A minibinder against a Psychrilyobacter ComF family protein

The starting design was a 64-residue minibinder built from strands and helices. It had no reliably predicted position on its target, a ComF family protein from Psychrilyobacter. Every structure here was computed, as was every verdict on whether binding rose, fell or held steady; nothing was measured.

Target sequence, possibly a single domain: MKSLNHSIIRQLFFKNSCILCPEKAHDNLHYMCYNCHKSLRDTGNLKRFNDIYYLWNYDEKLKKIIEEYKFKNKLYIGELLFGLIGEELDKLIKKEKIDGIIPIPVSHKRLMERGFNQVEELLKFGGYSYIKTSRIKETNHMYELLNSEARRKNIKSAFKIERLKGLKKVLIIDDIITTGSTMKEFITEIKNNNDTIKIVVFTLALSKTAKKINLKMR

Starting binder: MEQLSANFLRLSEGDDYLYFSLRSSRIYPFADGEVYSRLYRRLREALADRPGARERLARVDRQR

A model of the two together, with the target as the first chain:
Amino acid sequence: MKSLNHSIIRQLFFKNSCILCPEKAHDNLHYMCYNCHKSLRDTGNLKRFNDIYYLWNYDEKLKKIIEEYKFKNKLYIGELLFGLIGEELDKLIKKEKIDGIIPIPVSHKRLMERGFNQVEELLKFGGYSYIKTSRIKETNHMYELLNSEARRKNIKSAFKIERLKGLKKVLIIDDIITTGSTMKEFITEIKNNNDTIKIVVFTLALSKTAKKINLKMR
Amino acid sequence: MEQLSANFLRLSEGDDYLYFSLRSSRIYPFADGEVYSRLYRRLREALADRPGARERLARVDRQR
């Protein structure tokens, strides 16, 4: 491959428009111009709605970034996203004295579509240790269970959670919270098995729907 | 300079800064012009004292 003028060759083959506006992407950012990048930084201060910490209101810009992260070169976009959130995440961890980080597990459908958990990958870009969890895979028998509320509760409460021993306060991270139903079920399962653990919830983006329904995790 | 996380360094001058990924050796700037140039030079100095300096500095120099 090219050993000389690597930067010039990369510019020729990877010169991109900003994913958020018509301008050209900054050479060091690859997919975002400086102004859009700075604007996301400037609006990404840590916010709180009820007991939910978040950085951005979920809008078309955030939707577009998250979609590009799912489908383009995730190395560049994922590290760019961590660069935008890392300082506020670190401040939150210190402020709340977090001793464990738990990325919310993705649904079976999303895992089949993408093959990875985007929140886990974001934490990997930052070099954070985290506690991996999973959801039980659906089977053809699941349709029979979904015919009753008790069966649905039993299926939804079947998270697999490991390595919570000795933890006092955990941070649960998601990329977007809309209705919060999956997050509430996950929190319930954690508390059922760890009744003394304190839980802090953080998401990159919080939807208008969450605010309209006055969403509370506790 | 501070280490933001296991894989990220932060270098700042006033309200301007950059992040550096130790994993990918990529620079993520929140600075421009002469401030960026000063932060870039400080980054190179900081990386020279860390394990893996030779390979990492080569990647950094491609991004100037």
């Amino acid at each position: 491959m090219k050993s000389l003028n690597h930067s010039i060759i990369r510019q020729l083959f990877f010169k991109n428009s900003c994913i958020l506006c018509p301008e050209k992407a900054h050479d060091n950012l690859h997919y975002m111009c400086y102004n859009c990048h700075k604007s996301l930084r400037d609006t990404g201060n840590l916010k709180r709605f009820n007991d939910i910490y978040y950085l951005w209101n979920y809008d078309e810009k955030l939707k577009k970034i998250i979609e590009e992260y799912k489908f383009k070169n995730k190395l560049y976009i994922g590290e760019l996203l961590f660069g935008l959130i890392g300082e506020e995440l670190d401040k939150l961890i210190k402020k709340e004295k977090i001793d464990g980080i738990i990325p919310i597990p993705v649904s079976h459908k999303r895992l089949m579509e993408r093959g990875f958990n985007q929140v886990e990958e974001l934490l990997k870009f930052g070099g954070y240790s985290y506690i991996k969890t999973s959801r039980i895979k659906e089977t053809n028998h699941m349709y029979e269970l979904l015919n009753s509320e008790a069966r649905r509760k039993n299926i939804k409460s079947a998270f697999k959670i490991e390595r919570l021993k000795g933890l006092k306060k955990v941070l649960i991270i998601d990329d977007i919270i809309t209705t919060g139903s999956t997050m509430k079920e996950f929190i319930t399962e954690i508390k059922n098995n760890n009744d003394t653990i304190k839980i802090v919830v953080f998401t990159l983006a919080l939807s208008k729907t969450a605010k309209k329904i006055n969403l509370k995790m506790r | 300079m501070e280490q933001l996380s296991a894989n990220f360094l932060r270098l700042s001058e006033g309200d301007d800064y950059l992040y550096f990924s130790l994993r990918s050796s990529r620079i993520y700037p929140f600075a421009d012009g002469e401030v960026y140039s000063r932060l870039y030079r400080r980054l190179r100095e900081a990386l020279a004292d860390r394990p893996g300096a030779r390979e990492r500095l080569a990647r950094v120099d491609r991004q100037r």

The first mutant combined R23N, in a binder loop, with F30H, in the fourth strand, and ranked below the start. It traded a positive charge for a short amide and a hydrophobic ring for a polar one. Neither design had a dependable placement, so no contact could explain the drop.

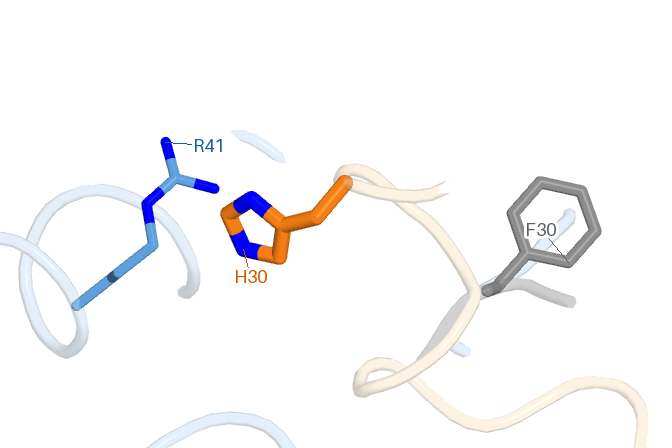
F30H near target Arg41, with the old binder overlaid on the new pose; old side chains are gray, new ones orange and target residues blue. In every panel, a dashed line is a polar contact in that particular model; the description keeps to bonds found in a majority of the models.

I27Q was disfavored by the calculation. Glutamine suits a strand less well than branched isoleucine, which may have mattered in the fourth strand, but the binding position remained uncertain.

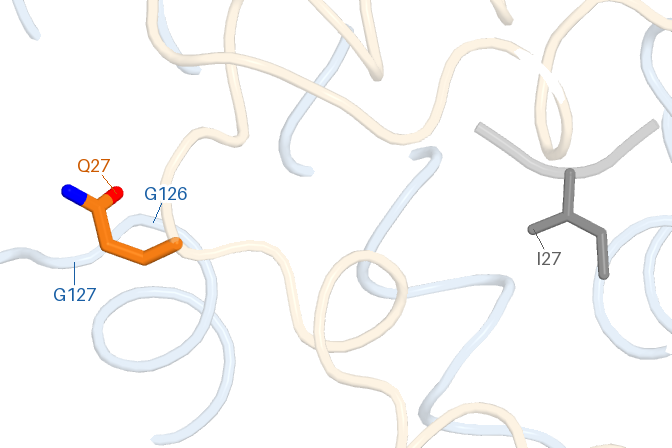
I27Q near target Gly126 and Gly127, with the old binder overlaid on the new pose.

D15E with Y17R was inferior by the score. The pair lengthened an acidic loop residue and replaced a ring in the third strand with a positive charge, without settling the binder on the target.

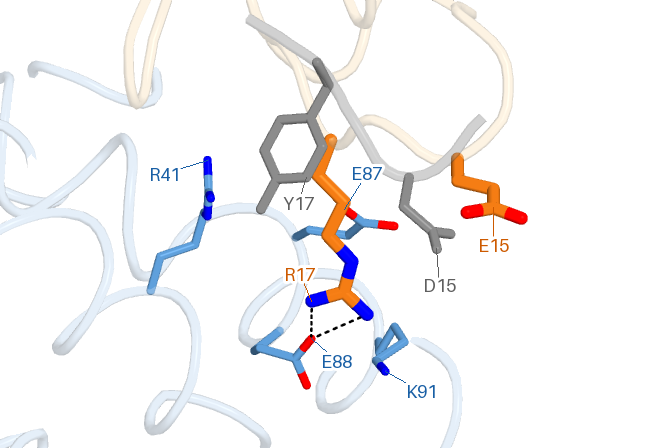
Y17R and D15E with target Arg41, Glu87, Glu88 and Lys91.

With S5Q and A31M, the modelled interaction got weaker. Both enlarged small side chains, one in the first strand and one in a loop, and again there were no trustworthy contacts to interpret.

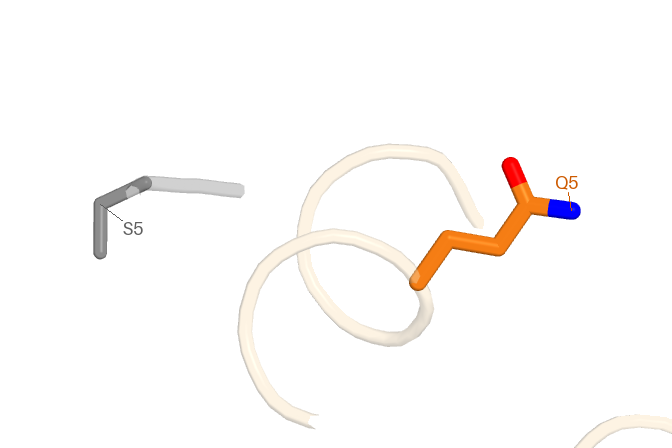
S5Q, with the old binder overlaid on the new pose and no target residue close enough to draw.

F30R ranked lower than the start. A flexible, charged side chain replaced the ring in the fourth strand, and the complex stayed ill-defined.

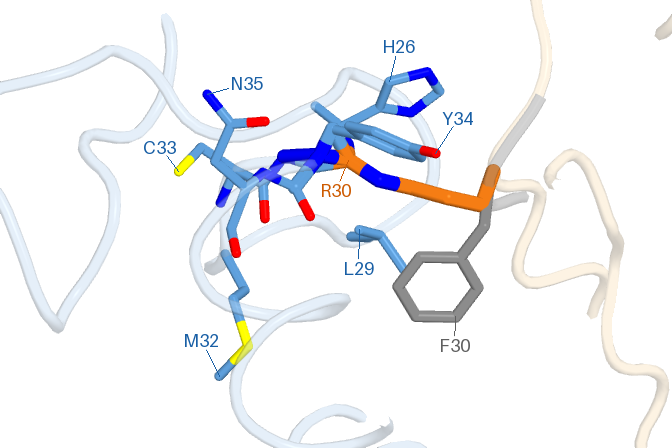
F30R near target Leu29, Met32, Cys33 and Tyr34, with the old binder overlaid on the new pose.

R23Y was favored by the calculation and became the running best. Where the arginine design had found no clear seat, the binder's new Tyr23 lay against target Leu75 and Phe125. A broad ring probably suited these hydrophobic side chains better than a charged group did.

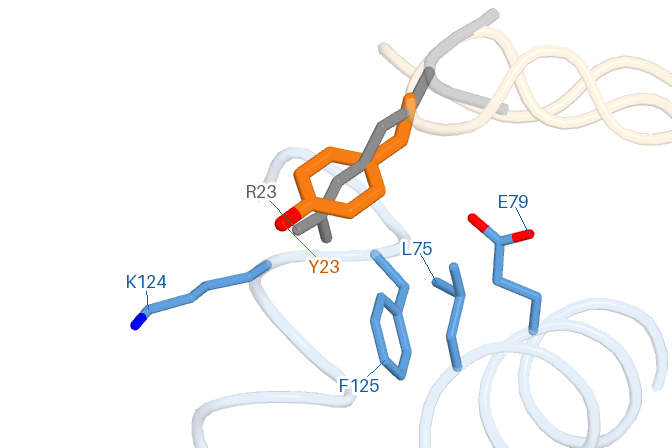
R23Y with target Leu75, Glu79, Lys124 and Phe125.

Adding E2K and A6K was predicted to boost binding greatly, and both were carried forward. In the first strand, binder Glu2 had sat close to target Glu87, like charge beside like charge. Lys2 packed against that glutamate and formed a salt bridge with it. In the adjoining loop, Lys6 kept the alanine's contact with target Gly127 but lacked its backbone hydrogen bond to Gly126.

Elsewhere, binder Tyr17 gained a hydrogen bond to the backbone of target Lys38, and binder Phe30 met target Cys33. Turning repulsion into attraction was the most natural explanation for the gain, although neither lysine was tried alone.

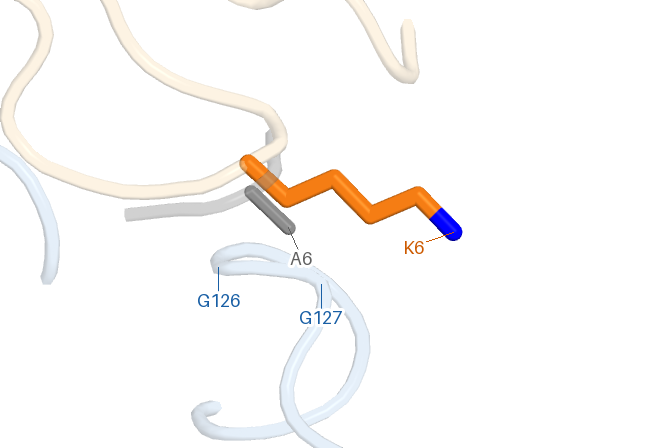
A6K with target Gly126 and Gly127.

F20Y ranked far below the running best. Neither ring at this third-strand position touched the target consistently. The binder lost its newly gained contacts from Tyr17 and Phe30, while its Tyr28 picked up target Leu29. The added hydroxyl may have disturbed the binder's own packing, but the contacts did not clearly account for so large a fall.

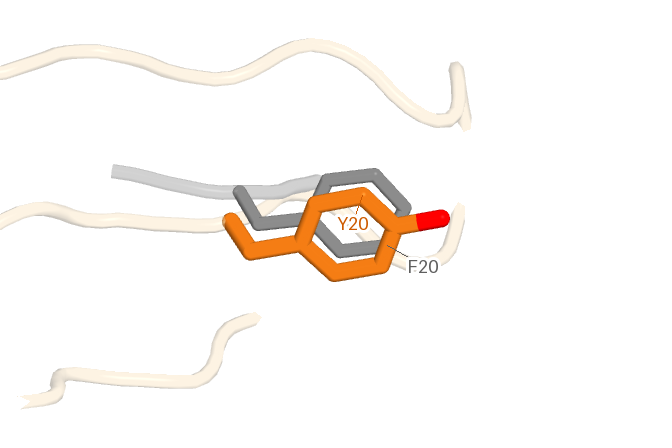
F20Y, with no target residue close enough to draw.

S24K and A31I, both in loops, made the modelled interaction much weaker. Binder Ser24 had rested on target Leu75 and hydrogen-bonded to Glu79, whereas Ala31 had no lasting contact. The mutant had no convincing placement. Lysine might seem a good partner for glutamate, but this spot may have needed a short hydrogen-bond donor. The bulkier isoleucine could also have been responsible.

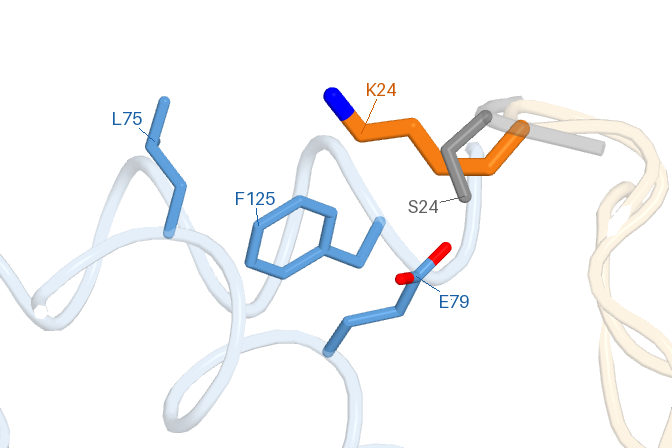
S24K with target Leu75, Glu79 and Phe125.

D16A with Y17L, neighbors in the third strand, was far inferior by the score. Binder Asp16 had only grazed target Tyr34. Binder Tyr17 had packed against target Tyr34, His37 and Arg41, with hydrogen bonds to His37 and the Lys38 backbone. Removing both polar side chains left the binding position uncertain, and their effects could not be separated.

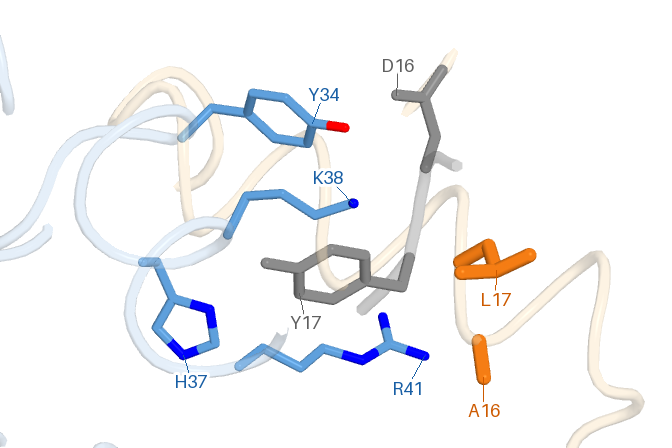
Y17L and D16A, overlaid on the earlier pose, with target Tyr34, His37, Lys38 and Arg41.

R26F was predicted to diminish binding sharply. Arg26, in the binder's fourth strand, had made only light contact with target Leu75, Tyr76 and Glu79, yet with phenylalanine there the binder no longer docked reliably. A positive charge near Glu79 may have mattered more than that light touch suggested.

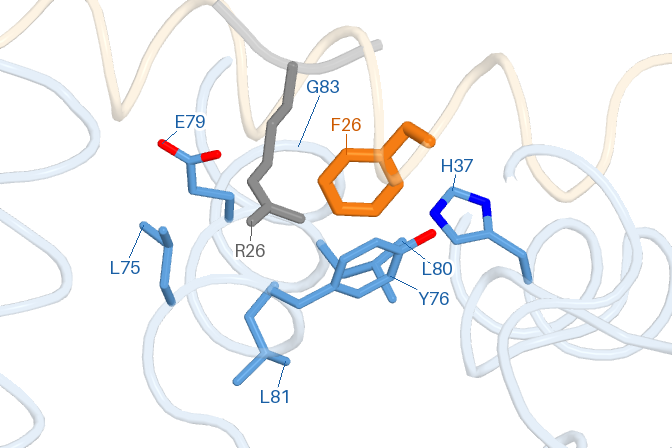
R26F, overlaid on the earlier pose, with target residues including Leu75, Tyr76, Glu79 and Leu80.

The mutant carrying L4I and D16A ranked much lower. Leu4, in the binder's first strand, had skimmed target Gly83, Gly86, Glu87, Asp90 and Tyr128, and Asp16 had brushed target Tyr34. The mutant lacked a well-defined position. D16A had now appeared in two steep declines, which cast suspicion on it, though isoleucine's different branching could have contributed here.

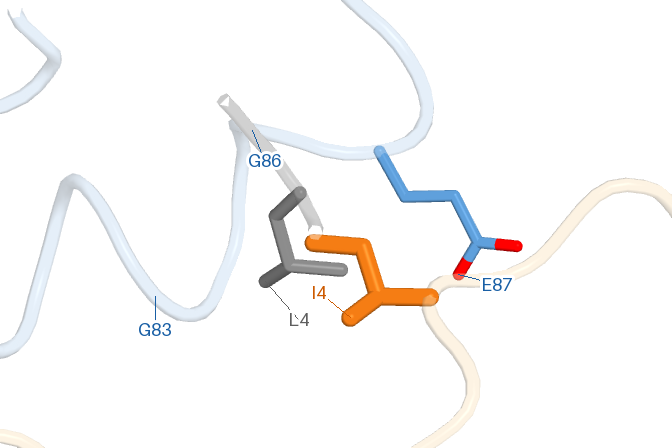
L4I, overlaid on the earlier pose, with target Gly83, Gly86 and Glu87.

R26W was strongly disfavored by the calculation. As with phenylalanine, the arginine's glancing contacts with target Leu75, Tyr76 and Glu79 gave way to an uncertain complex. Both results suggested that this position needed arginine's charge or flexibility, which neither ring could supply.

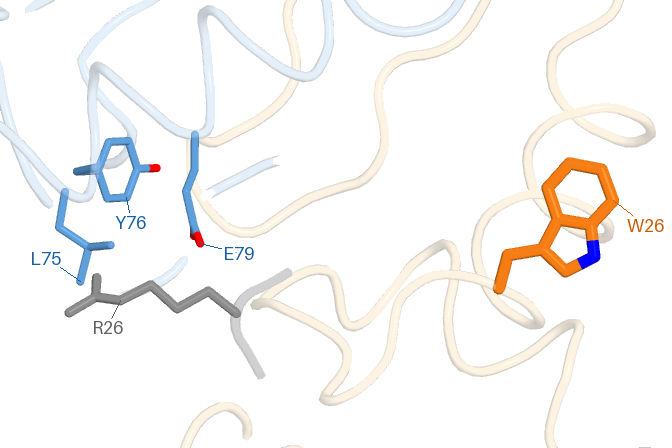
R26W, overlaid on the earlier pose, with target Leu75, Tyr76 and Glu79.

With S5N and Y23V, the modelled interaction weakened greatly. Binder Ser5 had nestled against target Phe82, Gly126 and Tyr128 and hydrogen-bonded to the Gly126 backbone, while binder Tyr23 had lain on target Phe125. No reliable placement survived. Asparagine may have crowded the serine's niche, or valine may have been too short to replace the ring.

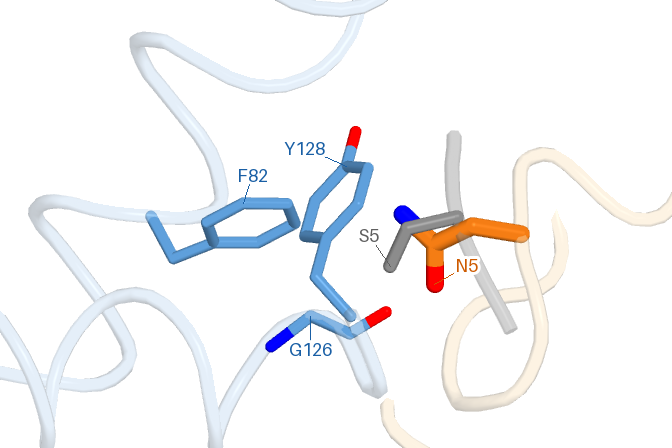
S5N with target Phe82, Gly126 and Tyr128.

R62E ranked about level with the running best and was not kept. This position in the binder's second helix had no persistent target contact with either charge, which probably explained the indifference. Binder Pro29 gained a backbone hydrogen bond to target His30, and binder Tyr17 lost its bond to the target's Lys38 backbone, suggesting that this bond was dispensable.

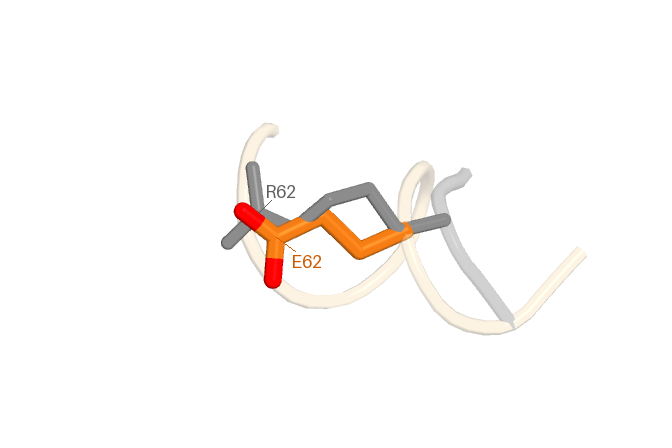
R62E, with no target residue close enough to draw.

F8M with Y17L was superior by the score and became the running best. In the second strand, binder Phe8 had touched target Glu79, Phe82, Gly83 and Phe125; flexible Met8 retained Glu79 and Phe82. Binder Leu17 still packed against target His37 and Arg41, but gave up the tyrosine's hydrogen bonds and its contact with Tyr34.

The surroundings adjusted too. Binder Asp16 now hydrogen-bonded to target Tyr34, the backbone of binder Asp15 bonded to target Arg41, and binder Leu4 settled on target Gly83. Binder Arg10 no longer sat near the like charge of target Arg41, while binder Asn7 lost a hydrogen bond to the target's Phe125 backbone. Slimmer side chains may have let the sheet seat better, though neither mutation could take the credit alone. Leucine's acceptability here also pointed further to D16A as the earlier problem.

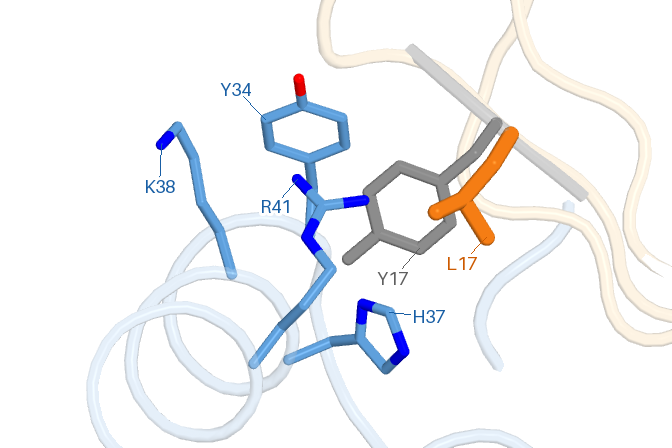
Y17L with target Tyr34, His37, Lys38 and Arg41.

D15S with F30T was predicted to diminish binding severely. Binder Asp15 had packed against target Lys38, with backbone hydrogen bonds to Tyr34 and Arg41. Binder Phe30 had lain against target Tyr34, His37 and Leu80. The mutant could not be placed with confidence. Serine removed a negative charge from a basic patch and threonine offered much less hydrophobic surface, so either could have been costly.

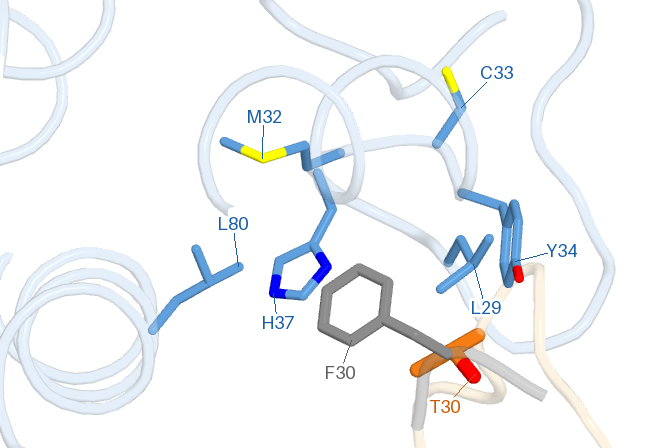
F30T, overlaid on the earlier pose, with target residues including Tyr34, His37 and Leu80.

Y19L with P29Q ranked far lower. Tyr19, in the binder's third strand, had packed against target His37 and Gly83, hydrogen-bonding to the former and to the backbone of the latter. Binder Pro29, in the fourth strand, had scarcely met target Leu29. The mutant's position became uncertain. Leucine could not reproduce the tyrosine's hydrogen bonds, a plausible cause, though losing proline's rigidity may also have mattered.

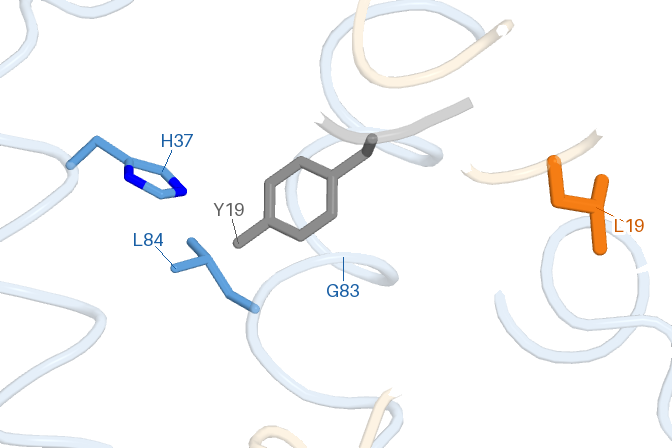
Y19L, overlaid on the earlier pose, with target His37, Gly83 and Leu84.

The best design overall carried R23Y, E2K, A6K, F8M and Y17L. It ranked far above the start and had a confidently predicted interface, with its strands and loops lying across the target's helices.

Final binder: MKQLSKNMLRLSEGDDLLYFSLYSSRIYPFADGEVYSRLYRRLREALADRPGARERLARVDRQR

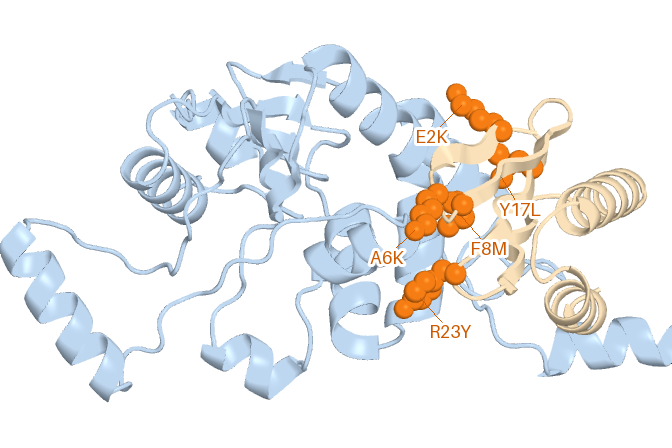
The final complex, with the target pale blue, the binder pale orange and the side chains that differ from the start as orange spheres.

The predictions favored an aromatic ring at binder position 23, against target Leu75 and Phe125, and positive charge facing target Glu87, supplied by binder Lys2 and Arg10. The preferred design surrounded target Glu79 with hydrogen-bonding hydroxyls from binder Ser21, Ser24 and Tyr28. Its small Ser5 and the backbones of its Lys6 and Asn7 engaged the target's loop-side edge around Gly126.

For packing, the calculations favored binder Met8 against target Phe82 together with binder Leu17 against target His37 and Arg41. Binder Tyr19 and Phe30 provided rings beside target His37, while binder Asp15 and Asp16 met target Lys38 and Tyr34; mutants that replaced these ranked lower, though other effects could not be excluded. The predictions argued against an acid facing target Glu87, an aromatic ring in place of binder Arg26, and a hydroxyl on binder Phe20, even though those last two residues made little or no contact with the target.